A histidine on a strand of aspartate 1-decarboxylase marked the target site, with a leucine nearby and several charged residues around it. The binder was a helical miniprotein of 77 residues. All structures and outcomes here were computed from a structural model, so they are plausible predictions that no measurement has confirmed.

Target sequence: MTVLKSKLHNARVTHALKDYEGSVALSPELIKLGKFSMHEQVHLWNITQGTRLITYVMEYEGNEEGIICVNGAAAHKANPGDRIILATFAEINSQESKDWKPLIVIMNKNNTQKG

Starting binder: HNYEGLTPNEQLEAELDEIMEVINDPIRKVVYGAAHELIAEFGASTEEQFEVYTIAYKIIRPLNKILDEVKEEILAQ

The predicted pose of the binder on its target:
Amino acid sequence: MTVLKSKLHNARVTHALKDYEGSVALSPELIKLGKFSMHEQVHLWNITQGTRLITYVMEYEGNEEGIICVNGAAAHKANPGDRIILATFAEINSQESKDWKPLIVIMNKNNTQKG
Amino acid sequence: HNYEGLTPNEQLEAELDEIMEVINDPIRKVVYGAAHELIAEFGASTEEQFEVYTIAYKIIRPLNKILDEVKEEILAQ
Repeated sequence: MTVLKSKLHNARVTHALKDYEGSVALSPELIKLGKFSMHEQVHLWNITQGTRLITYVMEYEGNEEGIICVNGAAAHKANPGDRIILATFAEINSQESKDWKPLIVIMNKNNTQKG
Repeated sequence: HNYEGLTPNEQLEAELDEIMEVINDPIRKVVYGAAHELIAEFGASTEEQFEVYTIAYKIIRPLNKILDEVKEEILAQ
């Protein structure tokens, strides 16, 4: 069965670049915080615009923390400053589902974990 | 947002968060709006677009941090 694995709730888009291949590039600490993996399918739910899209995770290679860069066709549905949810899903069996707890991270406006 | 049952300090924090959003939202809109207009005006390359949005981000992030620090100082009184 497919279940929620993890989400970063109330994150903020920092960059939107239409002329790149579709992805969402994240600072490494955000990937770690959400327990995401490189190339993992990720859902982007745009709270500001009321839209949803599916893309994949890439690592932002610069030094800035809190980067969320939406690339490619997805950038038509995301603007810098937009409030979003990044969500991932897992396939689990009936035994795993009995004790399954998704990771839910609530974010500050700086794309840090809310204390 | 449910204020029922909040302590006075929890209610103060909720009110400060509302005020901080009233300050932050227009600033974020102006800074990212200016970045978007510069990108469109100059026909910026993808690399230049990234740099312009990075500058905008570097303006917004420290301001948010200062506002958070002011909030915490008020709450600590």

From the binder's second helix, Phe50 and Tyr53 lay against that histidine, His15, and the target's Leu17. The first helix faced the target's Arg12, Pro80 and Lys109. Each candidate carried substitutions in the binder and was compared with the baseline, the best design up to that point.

## Candidate 1: Tyr53Arg

Tyr53Arg scored far below the baseline. The tyrosine had rested against the target's His15, Leu17 and Pro80, and with arginine no reliable complex was predicted. A flexible, charged side chain probably made a poor replacement for a ring on this largely nonpolar patch.

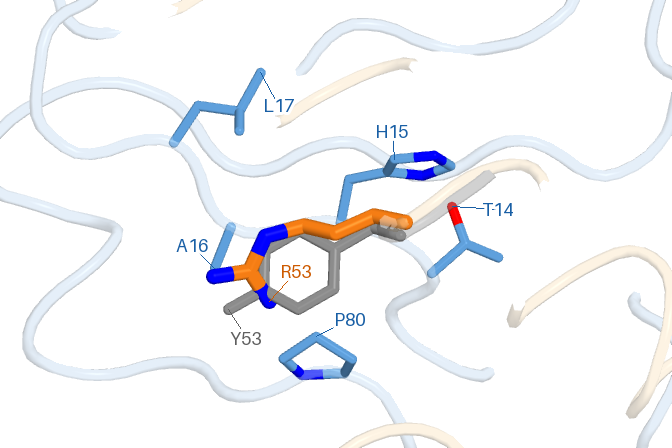
Tyr53Arg near target His15, Leu17 and Pro80, with the old side chain gray, the new one orange and target residues blue. In every panel, a dashed line is a polar contact in that particular model; the text counts only contacts that most of the models share.

## Candidate 2: Asn24Ser

Asn24Ser, in the first helix, was expected to help and became the baseline. Both side chains only grazed the target's Lys109, but binder Glu21 now settled against that lysine. The smaller serine may have made room.

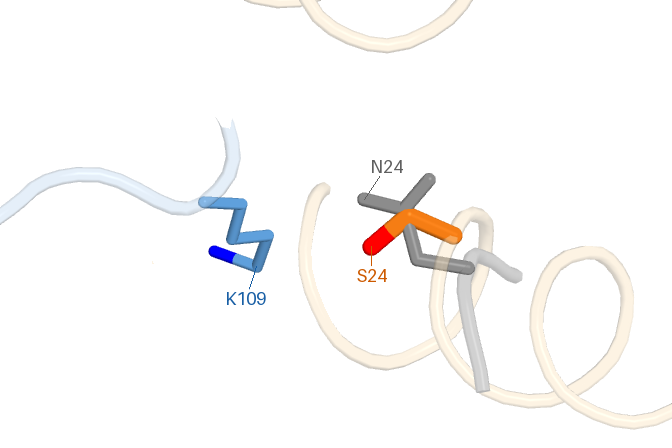
Asn24Ser beside target Lys109.

## Candidate 3: Thr46Val

Thr46Val scored about level with the baseline and was not kept. In the second helix, threonine had touched target Leu17 and Tyr20, whereas the similarly sized valine touched Asp19 and Tyr20. Binder Arg61 lost a hydrogen bond elsewhere, but the threonine hydroxyl itself seemed dispensable.

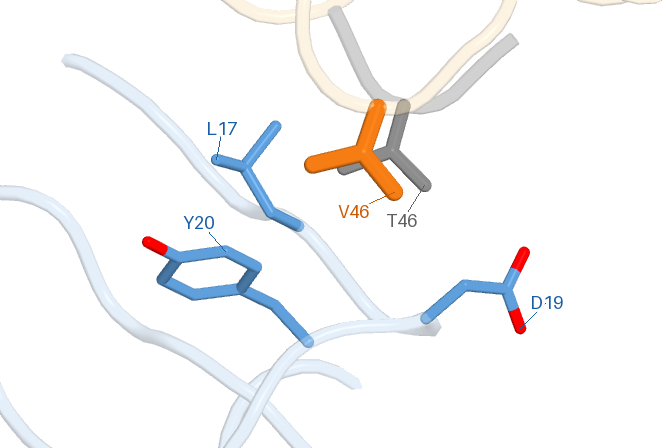
Thr46Val with target Leu17, Asp19 and Tyr20.

## Candidate 4: Gln49Leu

Gln49Leu was expected to hurt. This second-helix glutamine had only brushed target Ala16 and Leu17. Leucine made fuller contact with Leu17, and binder Tyr53 reached Ala16, so the contacts alone did not explain the decline.

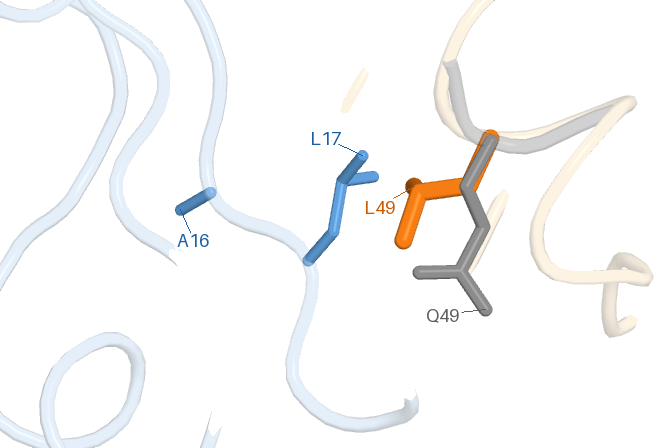
Gln49Leu beside target Ala16 and Leu17.

## Candidate 5: Asn64Gln

With Asn64Gln, the design scored below the baseline. The longer amide pressed against target Lys109 and Asn110, which asparagine had scarcely reached from the second helix. Binder Arg28 also ended up near Lys109, and repulsion between them may have outweighed the added contact.

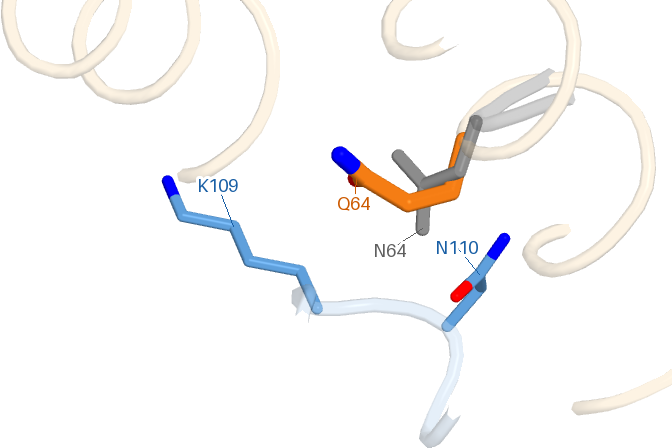
Asn64Gln beside target Lys109 and Asn110.

## Candidate 6: Positions 21, 50, 53 and 65

Together, Glu21His, Phe50Thr, Tyr53Ser and Lys65Tyr scored far below the baseline, and the binder could not be placed with confidence. Glu21 had formed salt bridges with target Arg12 and Lys109, while Lys65 had been peripheral. Losing both rings over target His15 and Leu17 was a plausible cause, though the substitutions were not tested separately.

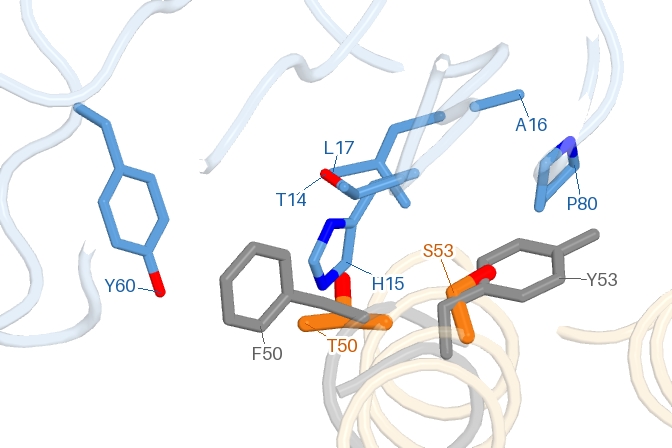
Tyr53Ser and Phe50Thr with target His15, Leu17, Tyr60 and Pro80.

## Candidate 7: Tyr32Val

Tyr32Val was expected to make little difference, and tyrosine stayed. From the first helix, the ring had covered target Pro80 and Gly81, while valine reached only Pro80. A small nonpolar contact with the proline apparently sufficed.

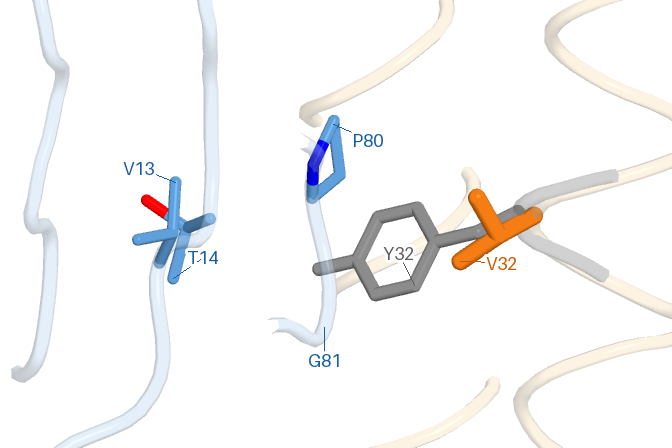
Tyr32Val near target Pro80 and Gly81.

## Candidate 8: Positions 21, 50, 57 and 64

The combination of Glu21Val, Phe50Asn, Tyr57Asp and Asn64Thr was expected to hurt greatly, and it gave no dependable bound structure. Tyr57 had lain over target Thr14, Gly66 and Ile67 and hydrogen-bonded to the Glu65 backbone. Aspartate may have been repelled by that acidic loop, but the binder also gave up the Phe50 ring and the Glu21 charge, so the blame could not be assigned.

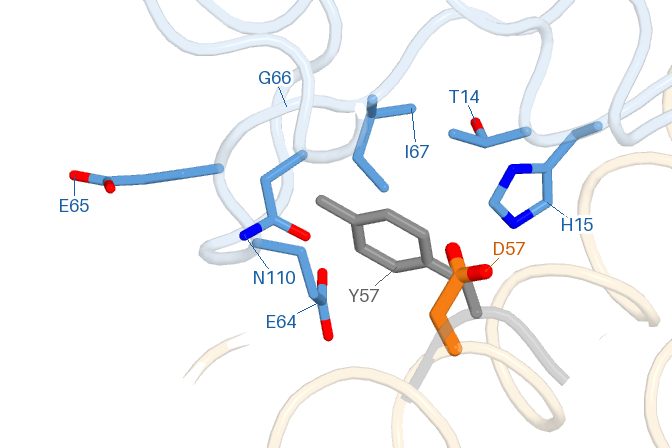
Tyr57Asp, laid onto the earlier design's pose, near target Thr14, Glu65, Gly66 and Ile67.

## Candidate 9: Gln49Phe

Gln49Phe scored far below the baseline. Glutamine had sat at the edge of target Ala16 and Leu17, and phenylalanine left no convincing placement for the binder. Taken with the leucine result, this suggested that the position tolerated nonpolar bulk poorly.

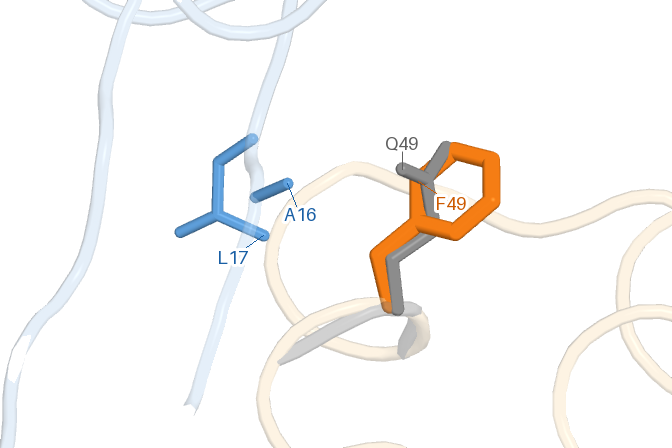
Gln49Phe beside target Ala16 and Leu17.

## Candidate 10: Positions 54, 61, 65 and 68

Thr54Leu, Arg61Gln, Lys65Leu and Asp68Ile, all in the second helix, jointly scored below the baseline. Leu54 leaned on target His15 and Glu64, Ile68 met Asn108 and Asn110, and position 65 stayed marginal. However, the Thr54 side-chain hydrogen bond to target His15 and the Arg61 salt bridge to target Glu65 disappeared. Trading polar pairings for nonpolar contact may have been costly.

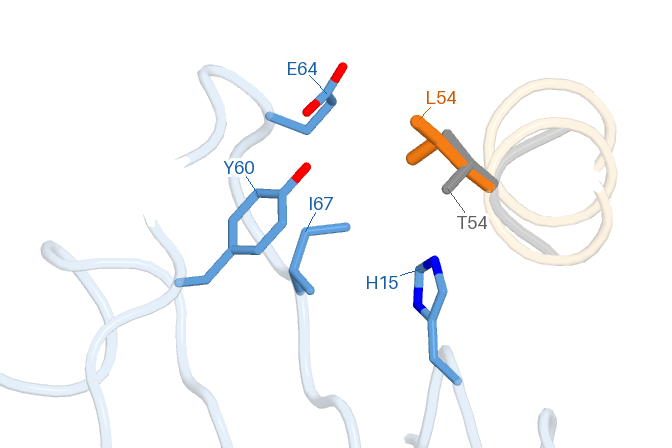
Thr54Leu with target His15, Tyr60, Glu64 and Ile67.

## Candidate 11: Pro26Val

Pro26Val scored far above the baseline and was carried forward. Neither residue made steady contact with the target. Proline lacks the backbone NH used in helical hydrogen bonds, so valine may have regularized the first helix and repositioned its neighbors. Binder Asp25 gained a salt bridge to target Arg12, and binder Arg28 met Arg12 and hydrogen-bonded to the target's Lys109 backbone, although binder Glu21 let go of that lysine.

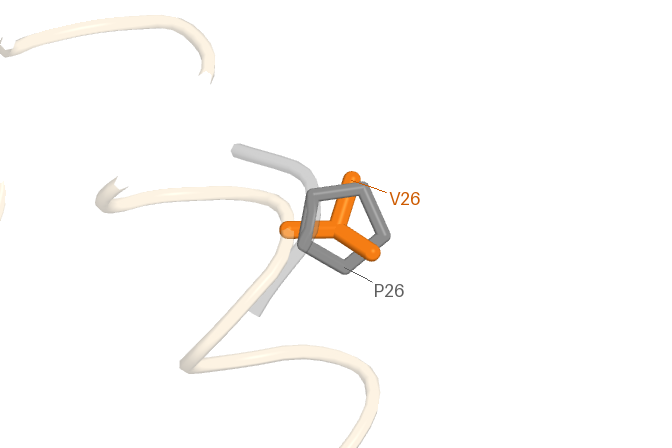
Pro26Val, with no target residue close enough to be drawn.

## Candidate 12: Met20Glu

Met20Glu was expected neither to help nor to hurt, and was dropped. Methionine had skimmed target Lys109 from the first helix, and glutamate formed a salt bridge with it. Binder Ser24 lost its contact with the same lysine, perhaps offsetting the gain.

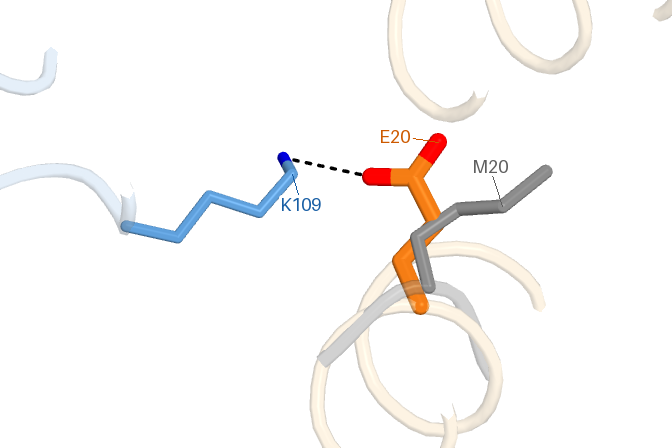
Met20Glu beside target Lys109.

## Candidate 13: Positions 28, 36, 59 and 65

Arg28Asn, His36Lys, Ile59Glu and Lys65Asp together scored above the baseline, and all four were kept. Asn28 lay against target Arg12 and Gly81 without the former pairing of positive charges. Lys36 and Asp65 made new hydrogen bonds to target Asn79 and Asn110, respectively, while position 59 remained out of contact. Less repulsion and better polar pairing were plausible reasons, but the credit belonged to the set.

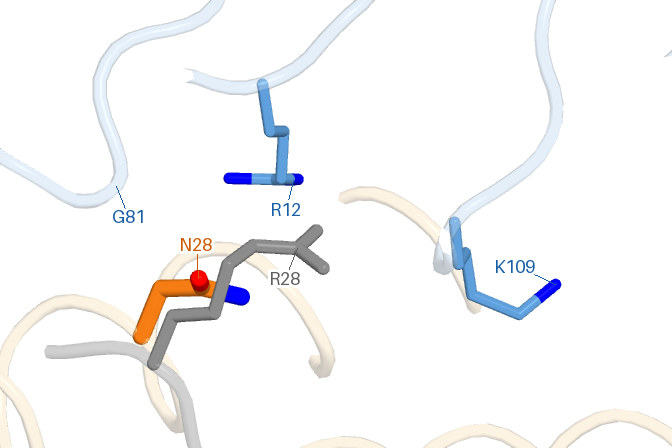
Arg28Asn with target Arg12, Gly81 and Lys109.

## Candidate 14: Phe50Leu

Phe50Leu roughly matched the baseline, which stayed unchanged. Leucine still covered target His15 and Leu17 but no longer reached Tyr60. Nonpolar coverage therefore seemed to matter more here than aromaticity.

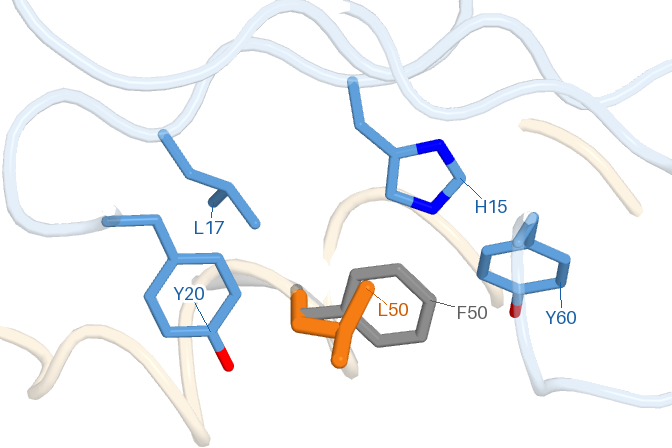
Phe50Leu among target His15, Leu17, Tyr20 and Tyr60.

## Candidate 15: Ser24Asp

Ser24Asp was expected to hurt. Aspartate kept serine's contact with target Lys109 and added salt bridges to Arg12 and Arg83. Meanwhile, binder Asp17 lost its bridge to target Lys114, and binder Asn28 and Tyr57 lost contact with target Gly81 and Gly66, respectively. The new pairings may have disturbed the wider fit.

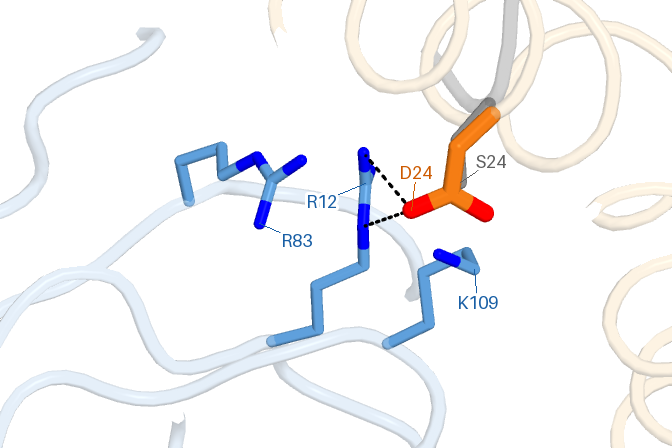
Ser24Asp with target Arg12, Arg83 and Lys109.

## Candidate 16: Lys36Glu

Lys36Glu scored on a par with the baseline and was not adopted. The hydrogen bond from this first-helix position to target Asn79 vanished, and glutamate merely grazed Pro80. That bond probably contributed little.

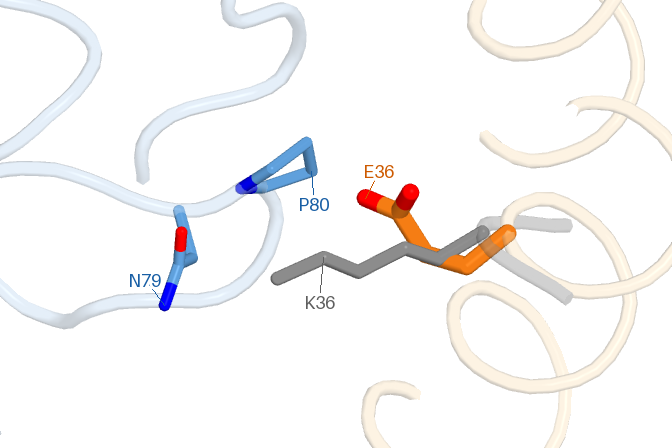
Lys36Glu near target Asn79 and Pro80.

## The final design and the target's preferences

Candidate 13 was the best overall and scored far above the start, with a confidently predicted interface. It carried Asn24Ser, Pro26Val, Arg28Asn, His36Lys, Ile59Glu and Lys65Asp.

Final binder: HNYEGLTPNEQLEAELDEIMEVISDVINKVVYGAAKELIAEFGASTEEQFEVYTIAYKEIRPLNDILDEVKEEILAQ

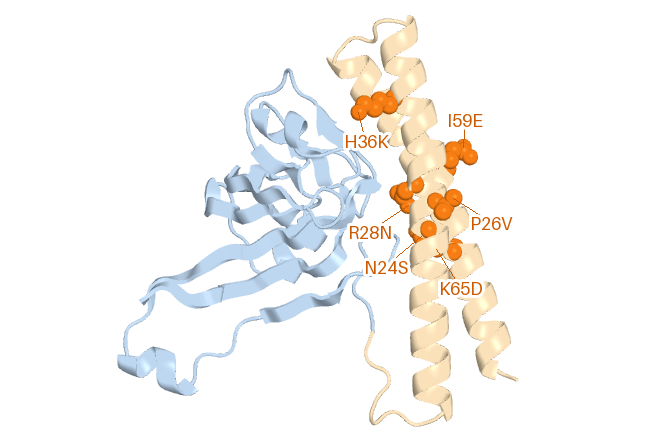
The final complex, with the target pale blue, the binder pale orange and side chains that differ from the start as orange spheres.

On the binder's second helix, the predictions favored tyrosine at 53 and a sizeable nonpolar residue at 50, covering target His15 and Leu17. They also favored keeping Thr54 for its hydrogen bond to that histidine and Tyr57 against the target's acidic loop, though both were changed only in combinations. On the first helix, they favored valine over proline at 26 and a small, neutral serine at 24. In the best design, the acidic Glu21 and Asp25 and the neutral Asn28 faced the target's basic patch of Arg12 and Arg83.

Binder positions 20, 32, 36 and 46 tolerated the single substitutions tried. The predictions disfavored arginine at 53, nonpolar bulk at 49, glutamine at 64 and aspartate at 24, and they hinted against positive charge beside target Arg12 or Lys109. Added contacts, even salt bridges, did not by themselves predict a better binder.